Reading a nanobody interface through its substitutions

The target is a gamma-butyrobetaine hydroxylase-like N-terminal domain-containing protein from Pseudomonadota.

Target sequence: MTQPPLRLRNSARDGWLMLEWADGAVSRIDHARLRAACPCAQCRAQRLRGRIVAAEQGVRLRDIRLQGYGVQLLFDDGHERGIYPWSYLRDEL

Starting nanobody: QLQLVESGGGLVQAGGSMRLSCAASRNVVDFYMGWHRQAPGKQRELVAKIFLESTYYADSVKGRFTISRDNTKNTVYLQMNSLKVEDTAVYYCAAFDMEEQEAYWGQGTQVTVSS

Predicted structure:
């Protein structure tokens, strides 16, 4: 099981989420990419059906809620159901 | 920038009580503070969180656990009553700094509940 990062940092100004992992690896993921890759059931179903889910480049995180196995990301477009497991953030994004 | 150190874990019999402490290296009055736990072979789960005077508890611990804080000591507590064997886990303190938009985790403290 992927452990939480040593550090998680968000920049609404620059539109990225940064994660520093225990092995020293660093992930820097744009908010628009996070929004497009939302793993909630609705968004995942749209991607599996071959639909292109475009995210506005200006979309930003409004809130971040720590869950044990990952993090819930709430976006300023009202989409707030996505919980991103740490393994998803590290390995898929 | 922020260090969190948990203490107070150990061995306790079922039905007993225990209080965990999370000492923060600086002022955390404006932080979302919480406790998470990870039992062997299970995913880490949120147990309780506190922001200002608002609290949240997982259903599995409601009525038995109480989160509180003492801002003068930069410390968050988890009072655990009526402990069950299934409460056995490593308990982690977690913090989210709203202003700097950063999250932090402690190293964890072991709680073992024996029948």
């Amino acid at each position: 099981m992927t452990q939480p990062p040593l550090r998680l940092r968000n920049s609404a100004r620059d539109g990225w989420l940064m994660l520093e992992w225990a092995d020293g690896a660093v992930s820097r993921i744009d908010h628009a990419r996070l929004r497009a890759a939302c793993p909630c059931a609705q968004c995942r179903a749209q991607r599996l059906r071959g639909r292109i889910v475009a995210a506005e480049q200006g979309v930003r995180l409004r809130d971040i809620r720590l869950q044990g196995y990952g993090v819930q990301l709430l976006f300023d477009d009202g989409h707030e159901r996505g919980i991103y497991p740490w393994s998803y953030l590290r390995d898929e994004l | 920038q922020l260090q969190l150190v948990e203490s107070g874990g150990g061995l306790v019999q079922a039905g007993g009580s225990m209080r965990l402490s999370c000492a923060a290296s600086r002022n955390v009055v404006d932080f979302y503070m919480g406790w998470h736990r990870q039992a062997p072979g299970k995913q880490r789960e949120l147990v309780a969180k506190i922001f200002l005077e608002s609290t949240y508890y997982a259903d599995s611990v409601k009525g038995r656990f109480t989160i509180s804080r003492d801002n003068t000591k930069n410390t968050v507590y988890l009072q655990m009553n009526s402990l069950k064997v299934e409460d056995t886990a490593v308990y982690y303190c977690a913090a989210f700094d709203m202003e700097e938009q950063e999250a932090y985790w402690g190293q964890g403290t072991q709680v073992t509940v024996s029948s």

The site centres on two target strands, Leu6 through Asn10 and Asp63 through Leu66, and their neighbouring loops. The nanobody's CDR3 loop lies along the first strand, while its framework residues His36, Gln43, Arg44 and Trp105 cover the adjoining surface. Numbering is sequential along each chain and follows no antibody scheme.

Nothing here is measured; all structures and effects are predicted. Each trial makes one substitution in the current lead, the best nanobody so far.

1. Problem: The binder's Phe51, in CDR2, has no steady contact with the target. What does Phe51 to Tyr do to binding? Solution: It improves predicted binding and is carried forward. Tyr51 makes no steady contact either, so the contacts do not explain why the added hydroxyl helps.

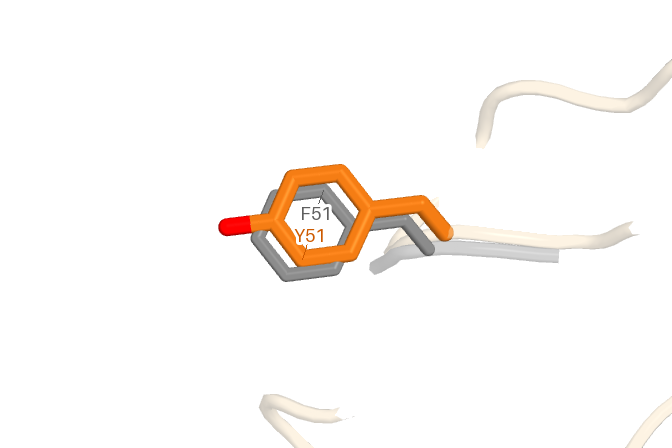
Phe51 to Tyr, with the old side chain gray and the new one orange; target residues, blue in other close-ups, are too distant to be drawn. The close-ups each come from a single predicted structure, whose polar contacts are dashed; the text goes by what most predictions agree on, which may be fewer bonds.

2. Problem: Ala103, in CDR3, shares a backbone hydrogen bond with target Leu8 and nestles against target Leu8 and Leu66. Assume Ala103 to Val is introduced. Is binding predicted to drop? Solution: Yes, sharply, and Ala103 stays. The variant has no reliable bound pose. Probably a branched side chain is too bulky for the space between the leucines.

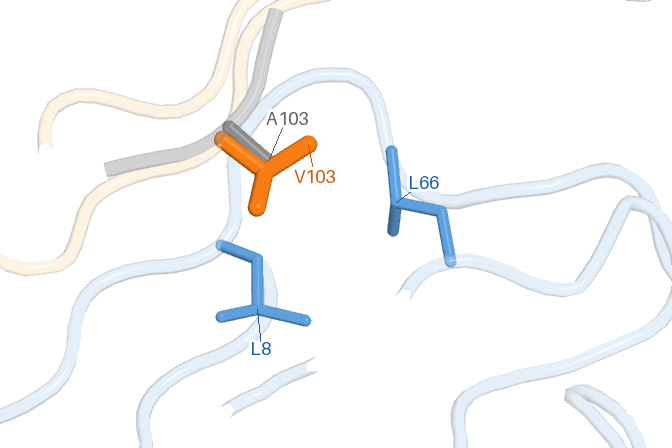
Ala103 to Val, with target Leu8 and Leu66.

3. Problem: Glu102, in CDR3, forms salt bridges with target Arg7 and Arg9 and rests against the latter. After Glu102 to Leu, does binding go down? Solution: Yes, predicted binding falls a long way, so Glu102 remains. The complex cannot be modelled with confidence. Leucine has no charge to offer the arginines and presumably supplies little in its place.

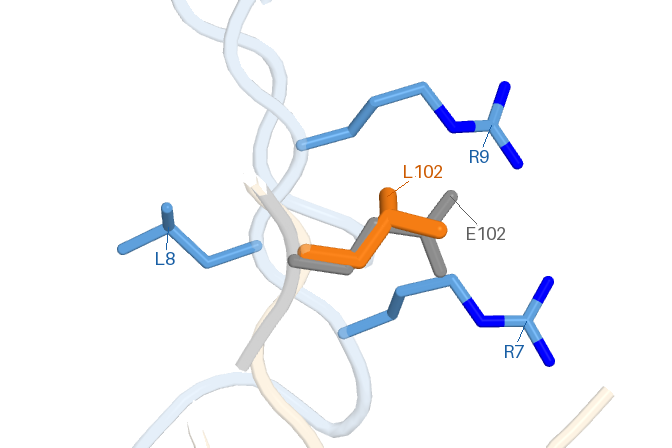
Glu102 to Leu, with target Arg7, Leu8 and Arg9.

4. Problem: Tyr32, in CDR1, makes no lasting target contact. If only improvements are worth keeping, does Tyr32 to Asp qualify? Solution: It qualifies; predicted binding goes up, and Asp32 joins Tyr51 in the current lead. The small acidic side chain also lacks a steady partner on the target, leaving the gain unexplained.

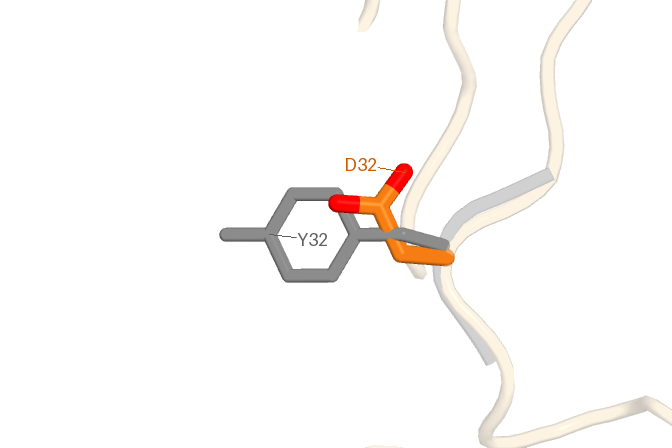
Tyr32 to Asp, with no target residue near enough to be drawn.

5. Problem: In the current lead, Glu102 forms a salt bridge with target Arg7 and lies against target Arg9. With Glu102 to Asp, is binding tightened or loosened? Solution: Loosened, by the prediction, and Glu102 is kept. Aspartate preserves both contacts, and binder Tyr104 gains a hydrogen bond to target Arg7, but binder Gln101 stops packing against target Asn10. The shorter acid may pull the loop out of its best position.

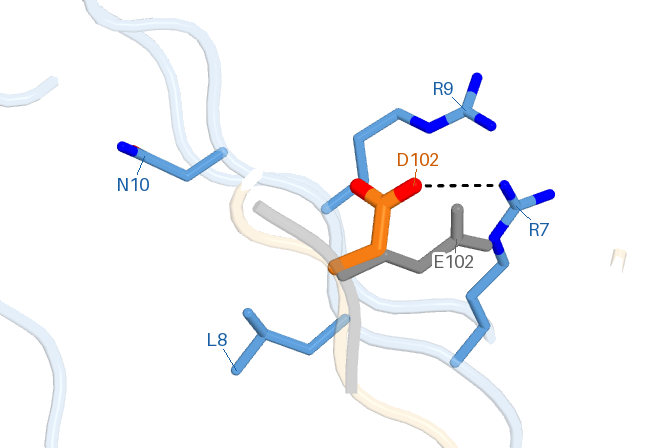
Glu102 to Asp, with target Arg7, Leu8, Arg9 and Asn10.

6. Problem: Ala94, at the base of CDR3, only grazes target Leu66. Imagine the current lead with just Ala94 to Ile. How would its affinity compare? Solution: Predicted affinity is roughly unchanged, and Ala94 stays. Isoleucine still only grazes that leucine, while binder Ala103 loses its packing against it. The extra hydrophobic bulk seems to buy nothing.

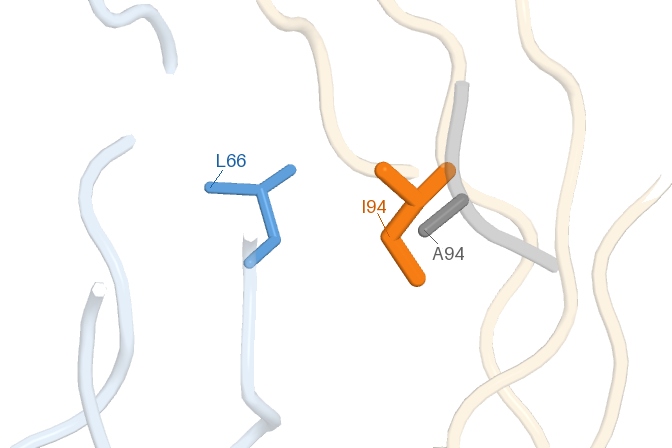
Ala94 to Ile, with target Leu66.

7. Problem: Gln101, in CDR3, holds target Asn10 through a backbone hydrogen bond, a further hydrogen bond and packing. What does Gln101 to Asn do to binding? Solution: It severely impairs predicted binding and is dropped. Asparagine keeps the backbone bond and packing but loses the other hydrogen bond. It carries the same amide on a shorter stem, which suggests that exact geometry matters here.

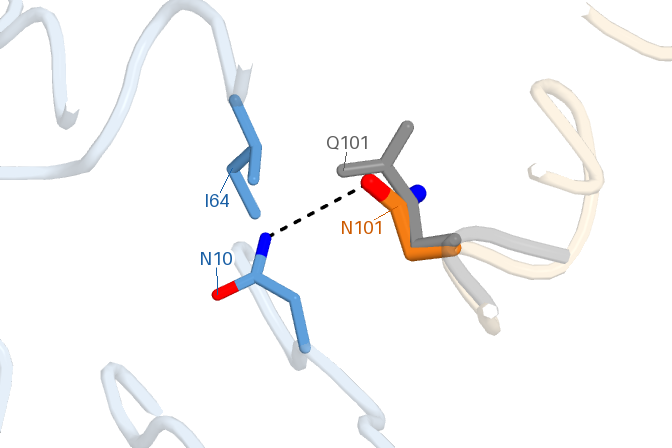
Gln101 to Asn, with target Asn10 and Ile64.

8. Problem: Assume Gln101 to His is introduced at that same contact with target Asn10. Is binding predicted to drop? Solution: Yes, steeply, so Gln101 stays. Histidine retains both hydrogen bonds and the packing, so the contacts do not account for the loss. Its rigid ring may make the same interactions less favorably than a flexible amide.

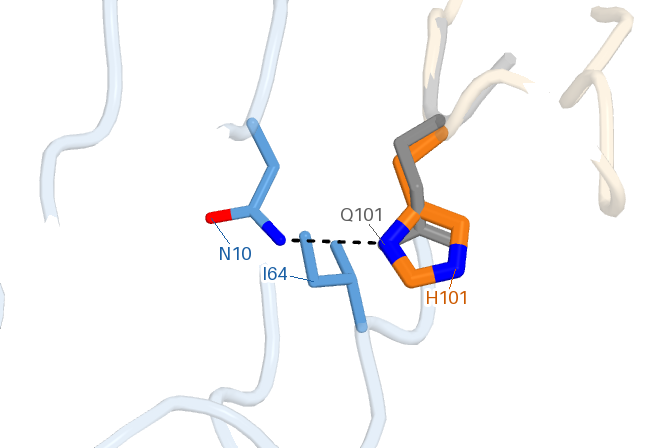
Gln101 to His, with target Asn10 and Ile64.

9. Problem: Lys49, in CDR2, only brushes target Arg65. After Lys49 to Ala, does binding go down? Solution: Yes, the predicted drop is large, and Lys49 is retained. No dependable pose emerges. So faint a contact does not explain this, though the lysine might help support the nanobody's own binding surface.

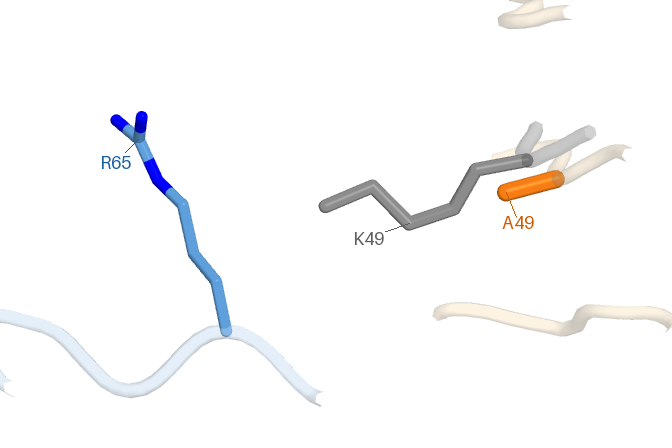
Lys49 to Ala, with target Arg65.

10. Problem: Met98, in CDR3, has no consistent target contact. On a budget that covers only better binders, does Met98 to Lys qualify? Solution: It does; predicted binding rises, and Lys98 enters the current lead. It forms a salt bridge with target Asp63. Binder Lys98 and Lys49 now both sit near the positive target Arg65, but the new attraction appears to outweigh any repulsion.

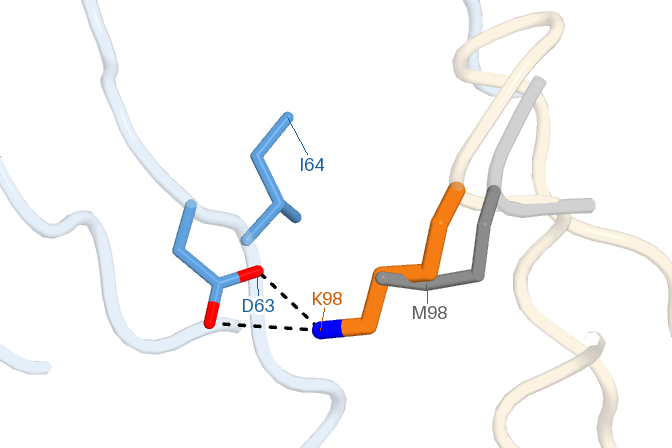
Met98 to Lys, with target Asp63 and Ile64.

11. Problem: The binder's Ala103 pairs its backbone with target Leu8 and tucks against target Leu8 and Leu66. With Ala103 to Lys, is binding tightened or loosened? Solution: Greatly loosened, by the prediction, and alanine stays. As with valine, the nanobody cannot be placed confidently. A long, charged side chain probably suits this snug hydrophobic spot in neither size nor chemistry.

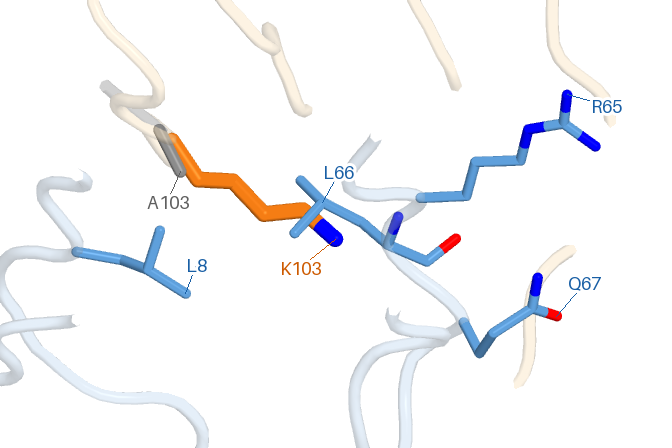
Ala103 to Lys, laid onto the earlier design's pose, with target Leu8, Arg65, Leu66 and Gln67.

12. Problem: Imagine the current lead with only Gln101 to Arg, replacing the partner of target Asn10. How would its affinity compare? Solution: Predicted affinity is far lower, and the variant is set aside. Arginine keeps the backbone bond and packing with target Asn10 but trades the other hydrogen bond for one to the backbone of target Arg62. Binder Leu46 also loses its packing against target Gln67. Accommodating the longer side chain may shift the wider interface.

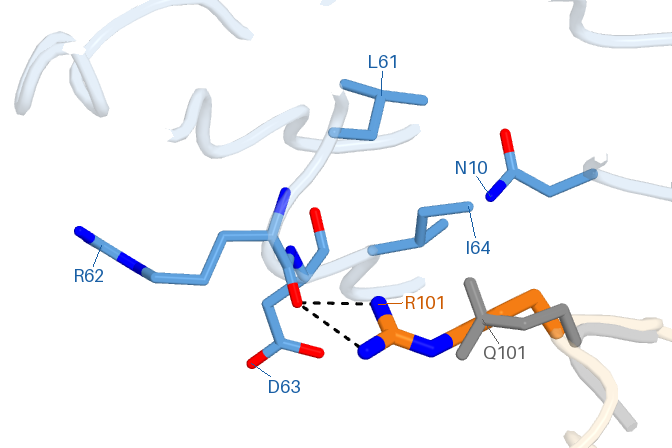
Gln101 to Arg, with target Asn10 and Leu61 through Ile64.

13. Problem: Gln101 to Phe puts an aromatic ring where the binder hydrogen-bonds to target Asn10. What does it do to binding? Solution: It impairs predicted binding and is not kept. The ring packs against target Asn10 and Leu61 through Ile64, but both hydrogen bonds disappear. Target Arg7 gains packing from binder Trp105 and loses its salt bridge with binder Glu102. Broader packing apparently cannot repay the lost polar contacts.

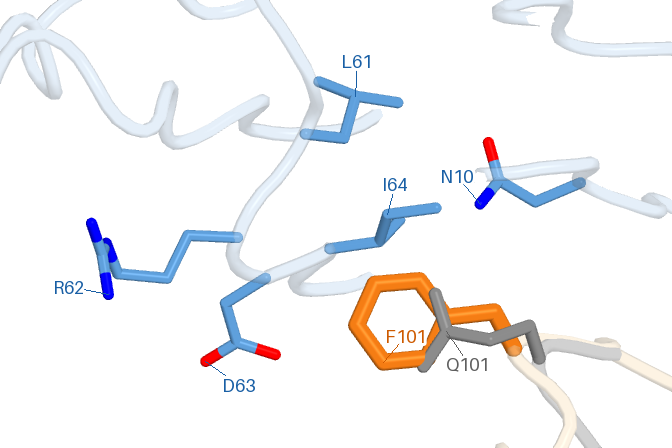
Gln101 to Phe, with target Asn10 and Leu61 through Ile64.

14. Problem: Gln101 to Tyr offers target Asn10 a hydroxyl-bearing ring in place of the amide. Does it qualify as an improvement? Solution: It does not; predicted binding falls heavily, and Gln101 remains. Tyrosine lies against target Asn10 and Arg62 through Ile64 and hydrogen-bonds to the Arg62 backbone, but loses both bonds to Asn10. As with arginine, binder Leu46 no longer packs against target Gln67, again suggesting a shifted fit.

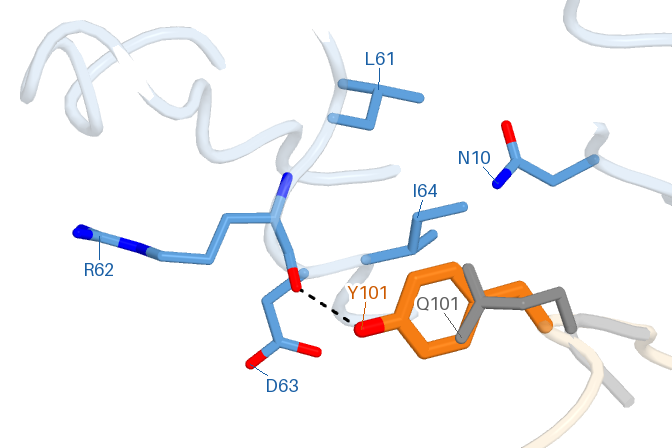
Gln101 to Tyr, with target Asn10 and Leu61 through Ile64.

15. Problem: Ala95, in CDR3, has only marginal contact with target Leu66. With Ala95 to Arg, is binding tightened or loosened? Solution: Modelled binding is loosened, so Ala95 stays. The contact remains marginal, and binder Phe96 gains packing against target Leu8. Neither explains the decline, although a large charged residue might strain the base of the loop.

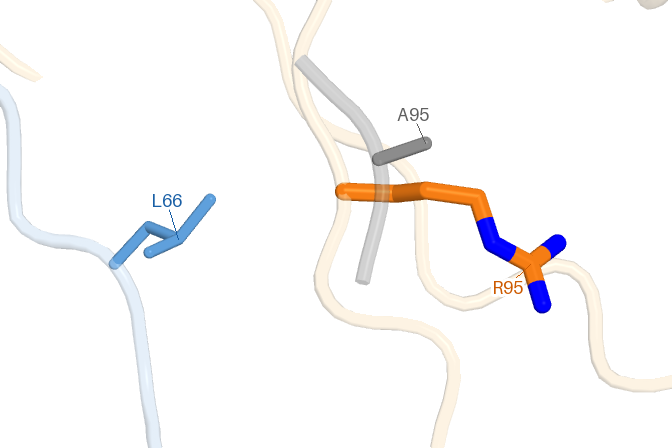
Ala95 to Arg, with target Leu66.

16. Problem: The binder's Glu102 pairs its charge with target Arg7 and leans on target Arg9. Imagine a version differing only by Glu102 to Trp. How would its affinity compare? Solution: Predicted affinity is lower, and Glu102 is kept. Tryptophan packs against both arginines but forms no salt bridge. Aromatic rings can interact favorably with arginine, which may be why the setback is milder than with leucine.

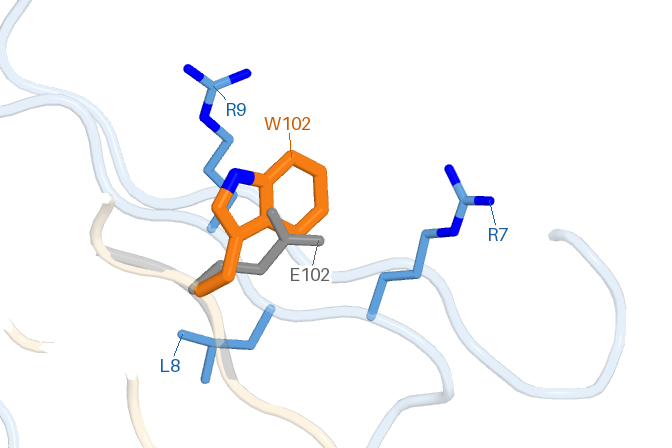
Glu102 to Trp, with target Arg7, Leu8 and Arg9.

The best design overall comes from trial 10 and combines Phe51 to Tyr, Tyr32 to Asp and Met98 to Lys. It is predicted to bind far better than the start, with a confidently modelled interface.

Final nanobody: QLQLVESGGGLVQAGGSMRLSCAASRNVVDFDMGWHRQAPGKQRELVAKIYLESTYYADSVKGRFTISRDNTKNTVYLQMNSLKVEDTAVYYCAAFDKEEQEAYWGQGTQVTVSS

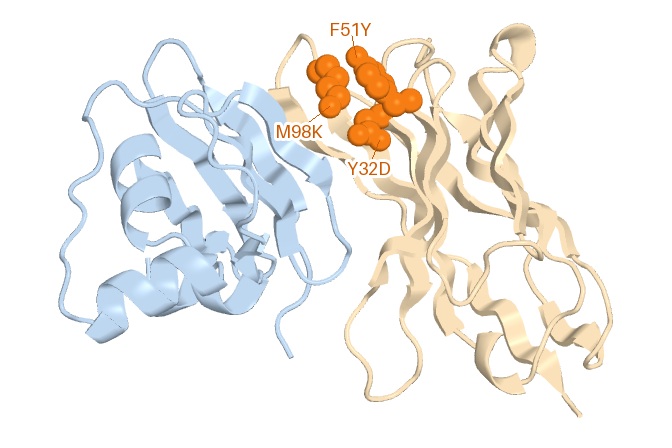
The final complex, with the target pale blue, the binder pale orange and the side chains that differ from the start as orange spheres.

For this target, the predictions favor a CDR3 that pairs its backbone with target Leu8 and Asn10. Along that stretch, the binder does best with glutamine at 101 for target Asn10, glutamate at 102 for target Arg7 and Arg9, and a small alanine at 103 against target Leu8 and Leu66. Nearby, binder Lys98 supplies a positive charge for target Asp63.

Several binder positions left unvaried complete the modelled interface. Phe96 covers target Ile64, and Trp105 sits against the hydrophobic target Pro4, Pro5, Leu66 and Trp86. Framework His36, Gln43, Arg44 and Leu46 hold the target's N-terminus and its loop from Gln67 through Tyr69.

The predictions also favor Asp32, Lys49 and Tyr51 in the binder, for reasons the contacts leave open. They argue against enlarging its Ala103, shortening or neutralizing Glu102, placing arginine at 95, or exchanging Gln101 for a shorter, longer or aromatic side chain, even one that touches more of the target.